# Interface mutations in a minibinder against an Acinetobacter Inovirus Gp2 family protein

## The starting design

The starting design was a 64-residue helical minibinder, modelled against a largely helical surface of an Inovirus Gp2 family protein from Acinetobacter. All structures and binding outcomes here were predicted, with no experimental measurements behind them.

Target sequence (possibly a single domain): MYQNVQFQNNPYDQLYHEAEVLAAVDHFIQEVCLGSYDLYHQNLMIDLQKLVQSFKPIYNANFFYCNTVLIFIEVVNIVDHTLSLMPQADYDCIVCFDEMTIWHILTYIQSLSGCVKQQLIDFQQRELKNQQSLFDYTSSLINHYARLLVVRVDLSILQEYQALYNIQAFNKALDTLLRRIADQDTCFNALQGYAWALEHGVSKGYHCHLLLMYDGNVHRSGFEMGQWVGECWEQITHGCGYIFNCNHPDYMDTYKAMGTLGIGMIHRDVEHEVFNFLNYAAPYLVNCEKEQQHPRGKDKSNMRSFGKGVIDSKNRRGL

Starting binder sequence: MEEEIRRQSEAFIKAMDAMRELASKLGEEEREALFDIYKTFFKYNRDADSYEKAYEILKKLIDR

This is the structural model for those sequences.
Amino acid sequence: MYQNVQFQNNPYDQLYHEAEVLAAVDHFIQEVCLGSYDLYHQNLMIDLQKLVQSFKPIYNANFFYCNTVLIFIEVVNIVDHTLSLMPQADYDCIVCFDEMTIWHILTYIQSLSGCVKQQLIDFQQRELKNQQSLFDYTSSLINHYARLLVVRVDLSILQEYQALYNIQAFNKALDTLLRRIADQDTCFNALQGYAWALEHGVSKGYHCHLLLMYDGNVHRSGFEMGQWVGECWEQITHGCGYIFNCNHPDYMDTYKAMGTLGIGMIHRDVEHEVFNFLNYAAPYLVNCEKEQQHPRGKDKSNMRSFGKGVIDSKNRRGL
Amino acid sequence: MEEEIRRQSEAFIKAMDAMRELASKLGEEEREALFDIYKTFFKYNRDADSYEKAYEILKKLIDR
């Protein structure tokens, strides 16, 4: 088995940073909608109390939240209202709420289970659109250029520094890197294309999958290019960030052994390289199997969680 | 969708306050019965309109 919905240690203890708190809020709301919490669940009130206490410090009224977090914001409004009716009450009093109050909170959340389901449907529909867009783009690139050096890196924040990186701070760092890509600056020189996907992992927090497609006639070592990108990310994040370099030879060897290696030097005329690039390597950025890895908060209403370049017709080589 | 989430919360708060007020006027056995009826009603009627309707009914009982 088996999942165990009763913990001796509270899973909401010591939630200090935005990414972790928002993931816990999302999980809690989904669990209430699934019926995992009922009125008599022995940990319900202490779990709610700890989550409210963790959420209040990271809430930002200027941010835009997914449906589960929006529901929880209203749960906090119900809690605040209830506490205002009690003399000298604070959030430590949540565990003392009467049965009628707790019943209303659970029923409120469950009454909005359709909104929670719609959030998942909308994410899946968006990922399918992004999958098609990425496939068309990468197909156009490999059909246009005789060979591409494909570099895959994952951009992350070290666990000990995640308290410094809410979605706004992470996006500021990511936007700086994307601007250097647009300028073809330093480690992005001779870039023919790129794509990126911003994700919100339960344990990794905010991170970005970066796909880089360099001119294979200019750059020959995907590992060295990935390491250079890593140095760039570390500089941008003042030492708080790190990368995973997918072009490390040992990592590439594992995929080569499975027959699915699709990064490194990709030649247009080598059918298995092109197939693996288009069907295994690039699609990782838009992986539907990570159904709840979408950002749960946005620092701007038009924030993108996926992006790619365009084929630059000015750089055509007389084709 | 955000507006519906907020509207629902507002309706729940009003119904909760009306329930608290009416319950404060009842004995222990009557409060238990009231809460059982209330839970039975909302087993099948969980939208903001239903909570607004419940508020109107409870308010009439409070105001006599």

The binder's N terminus lay near target L70, L112 and C115, and its first helix ran past target Y108, I78 and H81 to M100 and T101. The second helix gathered F35, Y38, K39 and F42 around target W103. Each variant was made from, and compared with, the best design so far, called the parent.

## The N terminus and the two contact helices

The variant with Q to D at position 8 and Y to F at position 38 had a lower estimated affinity than the parent. Binder Q8 had rested on target Y108 and hydrogen-bonded to S111, whereas the shorter aspartate only grazed Y108 and L112. Lacking a hydroxyl, binder F38 lost the hydrogen bond to target H104 and hardly reached W103. Either mutation could have been responsible.

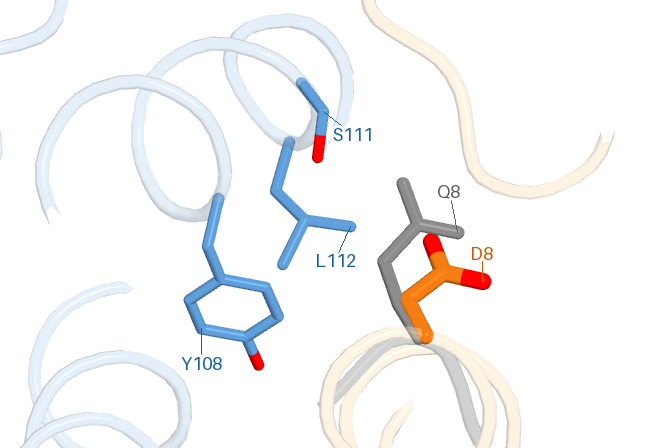
Q to D at position 8 beside target Y108, S111 and L112, with the old side chain gray, the new one orange and target residues blue. Here and below, any dashes link polar atoms that lie close in one sampled model; the discussion ignores those that don't recur across predictions.

For M to F at position 1 with I to H at position 13, the predicted consequence was a large loss of binding. Binder M1 had contacted target C115 and Q118, and I13 had lain against target I78 and H81. The variant could not be placed reliably on the target, so no new contacts were available to explain the loss.

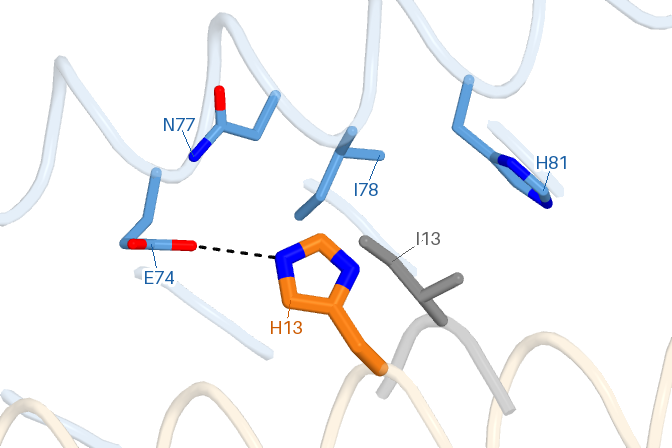
I to H at position 13, with target E74, N77, I78 and H81.

Y to P at position 38 appeared to hurt predicted binding. Proline still touched target W103 but gave up both the packing and the hydrogen bond with H104. That loss probably mattered, although proline may also have strained the second helix.

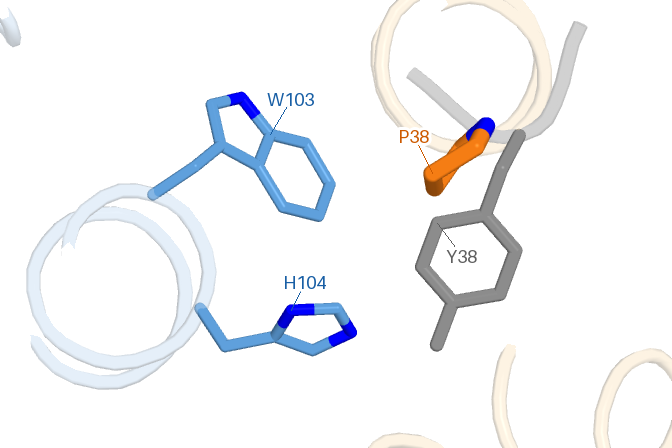
Y to P at position 38, with target W103 and H104.

Affinity with M to L at position 1 and I to Q at position 5 was estimated to be far below the parent's. Binder I5 had sat among target L70, I71 and L112, a hydrophobic patch that would plausibly disfavor a polar amide. The model gave no dependable arrangement for this complex, and the effects of the two mutations were not separated.

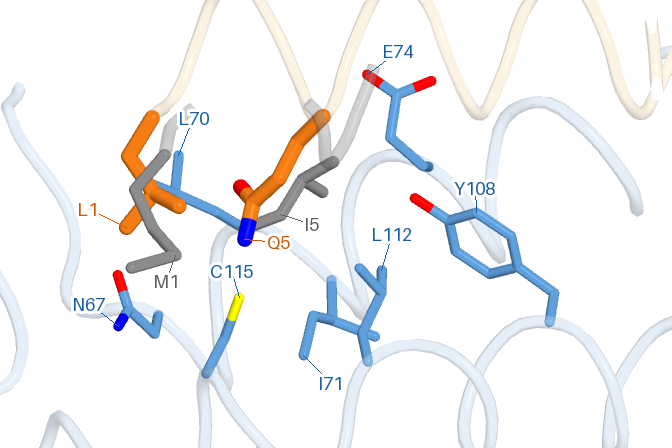
I to Q at position 5 and M to L at position 1, with target L70, I71, L112 and C115.

## The first helix along target T101, H81 and E74

R to K at position 20 with A to S at position 23 brought a predicted gain in binding, and this variant became the parent. Binder R20 had hydrogen-bonded to target T82 and T101 and leaned on L85 and M100; lysine kept only the bond to T101. Binder S23 brushed target M100, where alanine had made no steady contact. The sparser contacts did not explain the gain.

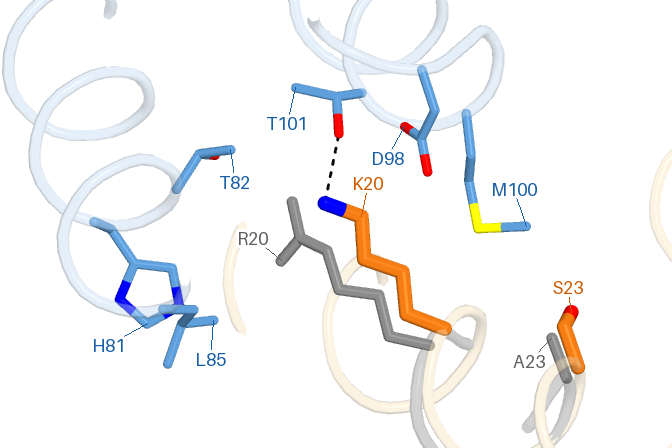
R to K at position 20 and A to S at position 23, with target T82, L85, M100 and T101.

I to Y at position 13 seemed to weaken modelled binding severely. Tyrosine retained the contacts with target I78 and H81, reached N77 and hydrogen-bonded to its backbone. Elsewhere, however, binder R6 left target E74 and binder M16 shifted from target T101 to I78, suggesting that the larger ring disturbed the seating of the helix.

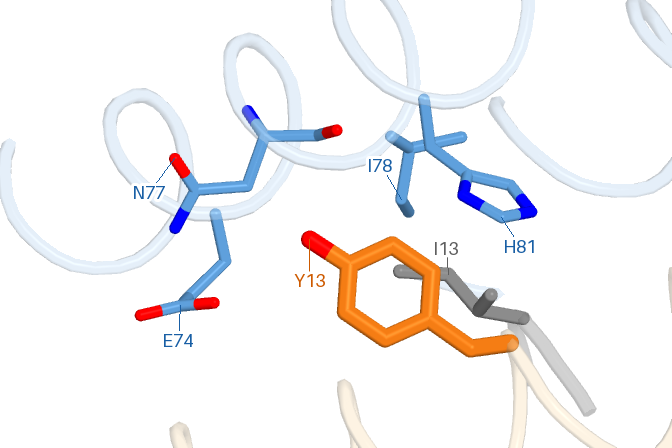
I to Y at position 13, with target N77, I78 and H81.

The variant with S to F at position 9 and M to S at position 16 had a much lower estimated affinity than the parent. Binder F9 gave up serine's hydrogen bond to target E74 but extended its packing to N77 and I78. Binder S16 hydrogen-bonded to target H104 but lacked methionine's reach to T101. This variant alone could not show which exchange was costly.

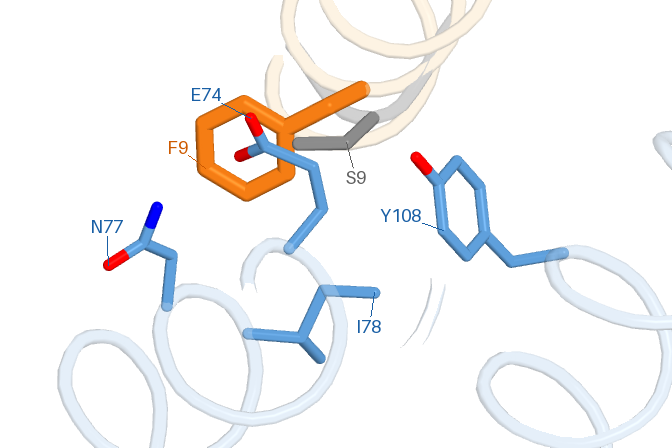
S to F at position 9, with target E74, N77, I78 and Y108.

The computed effect of S to G at position 9 with K to Y at position 20 was a loss of binding. Glycine dropped the hydrogen bond to target E74 and kept only faint contact with E74 and Y108. Tyrosine preserved a hydrogen bond to target T101, added one to its backbone and lay against M100. Glycine may have loosened the helix, though binder F35 also withdrew from target E99 and W103.

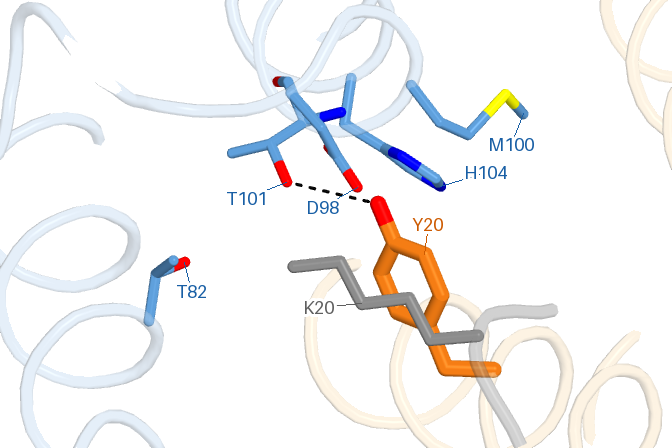
K to Y at position 20, with target M100, T101 and H104.

R to K at position 6 with S to F at position 9 appeared to help predicted binding, and both were carried forward. Lysine only skimmed target E74, on which arginine had rested. Phenylalanine again spanned target E74, N77, I78 and Y108, plausibly covering surface that serine left open. Its presence in an improved variant pointed to serine 16 as the likelier cause of the earlier F9 variant's loss, although K6 may also have contributed here.

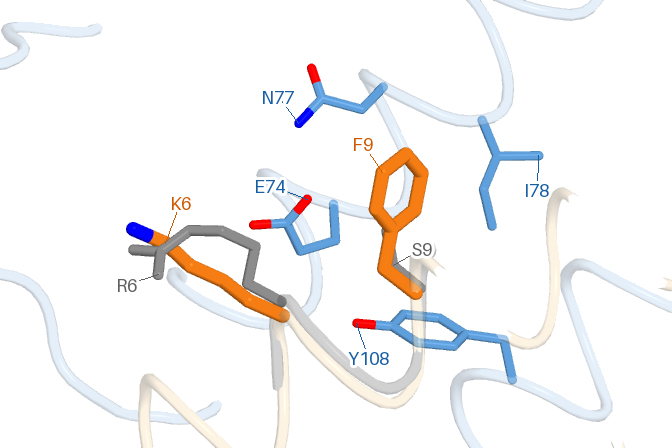
S to F at position 9 and R to K at position 6, with target E74, N77, I78 and Y108.

With F to L at position 9, estimated affinity fell far below that of the new parent. Leucine still met target E74, I78 and Y108 but missed N77, and binder I13 and M16 lost touch with target I78 and T101, respectively. Hydrophobicity alone thus seemed insufficient, and the site probably suited a broad, flat ring.

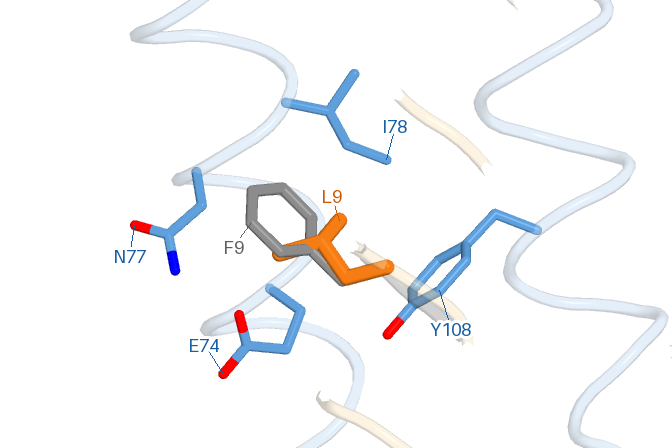
F to L at position 9, with target E74, N77, I78 and Y108.

## The target surface from W103 to Q118

Q to H at position 8 with R to I at position 46 produced a large predicted loss. Histidine stayed against target Y108 and L112 but lacked glutamine's hydrogen bond to S111. In a binder loop, I46 kept arginine's contact with target S111 and added T107. Both replacements of binder Q8 had removed the same hydrogen bond, which suggested that it mattered, but neither was tested alone.

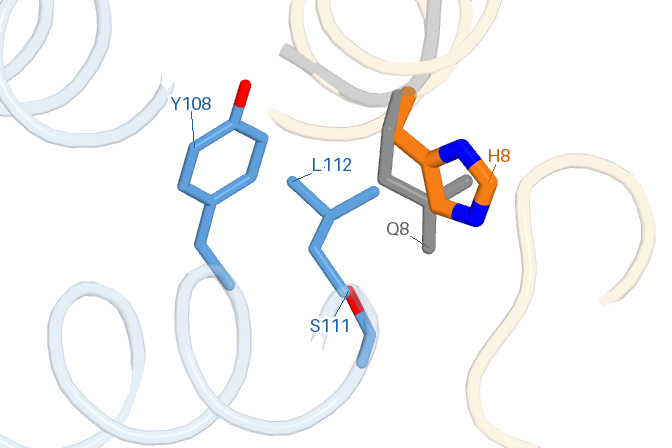
Q to H at position 8, with target Y108, S111 and L112.

M to I at position 1 seemed to reduce computed binding. The parent's methionine had reached target N67, C115 and Q118, whereas isoleucine touched only C115. A long, flexible side chain apparently bridged this end of the site better than a shorter, branched one.

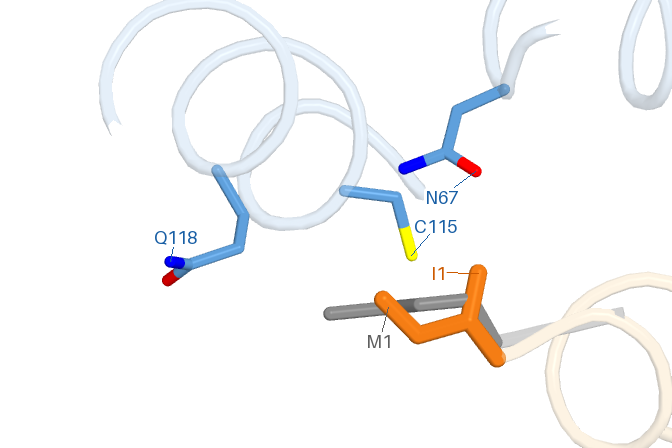
M to I at position 1, with target N67, C115 and Q118.

The variant with F to V at position 12 had a higher estimated affinity than the parent and replaced it. Phenylalanine had contacted target T107, Y108 and S111, while valine settled against H104 and Y108. Binder Y51, in the third helix, gained a hydrogen bond to target T107, possibly because removing the ring made room.

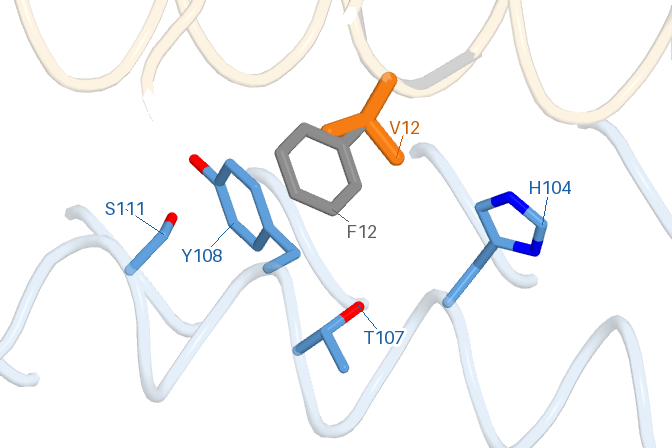
F to V at position 12, with target H104, T107, Y108 and S111.

For M to A at position 16 with Y to V at position 38, the prediction was a large loss of binding. Alanine kept contact with target H104 but not T101, and valine lost H104 and scarcely met W103. The hydrogen bond from binder Y51 to target T107 also disappeared. Shortening both side chains probably left this region underpacked, though their separate costs were unknown.

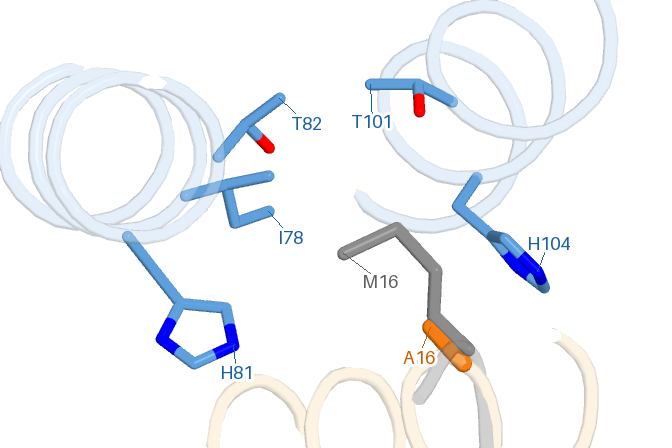
M to A at position 16, with target I78, T101 and H104.

## The complete interface

The best design carried R to K at position 6, S to F at position 9, F to V at position 12, R to K at position 20 and A to S at position 23. Its predicted binding was far better than the starting design's, and its interface was modelled with confidence.

Final binder sequence: MEEEIKRQFEAVIKAMDAMKELSSKLGEEEREALFDIYKTFFKYNRDADSYEKAYEILKKLIDR

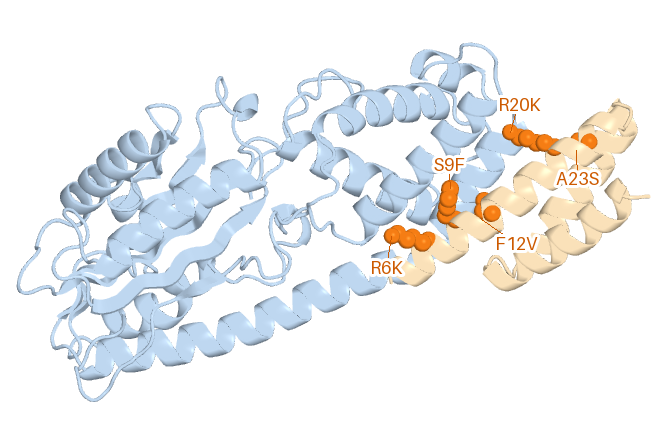
The final complex, with the target pale blue, the binder pale orange and side chains that differ from the start as orange spheres.

The predictions favored a first helix with side chains sized to each site. The clearest preferences were for phenylalanine over leucine at position 9, across target N77, I78 and Y108; compact hydrophobic residues over aromatic ones at positions 12 and 13; and methionine over isoleucine at position 1. Paired mutations gave more tentative support to hydrophobic I5, to Q8 bonded to target S111, and to a long M16 reaching target T101 and H104. Binder K6, K20 and S23 were compatible with better predicted binding, but none was tested alone.

On the second helix, the predictions favored keeping Y38, with its ring on target W103 and its hydrogen bond to H104. They disfavored proline there, as well as variants that shortened position 16, made position 5 polar or replaced Q8. Extra contacts at a mutated residue did not reliably improve predicted affinity, particularly when other binder residues lost theirs.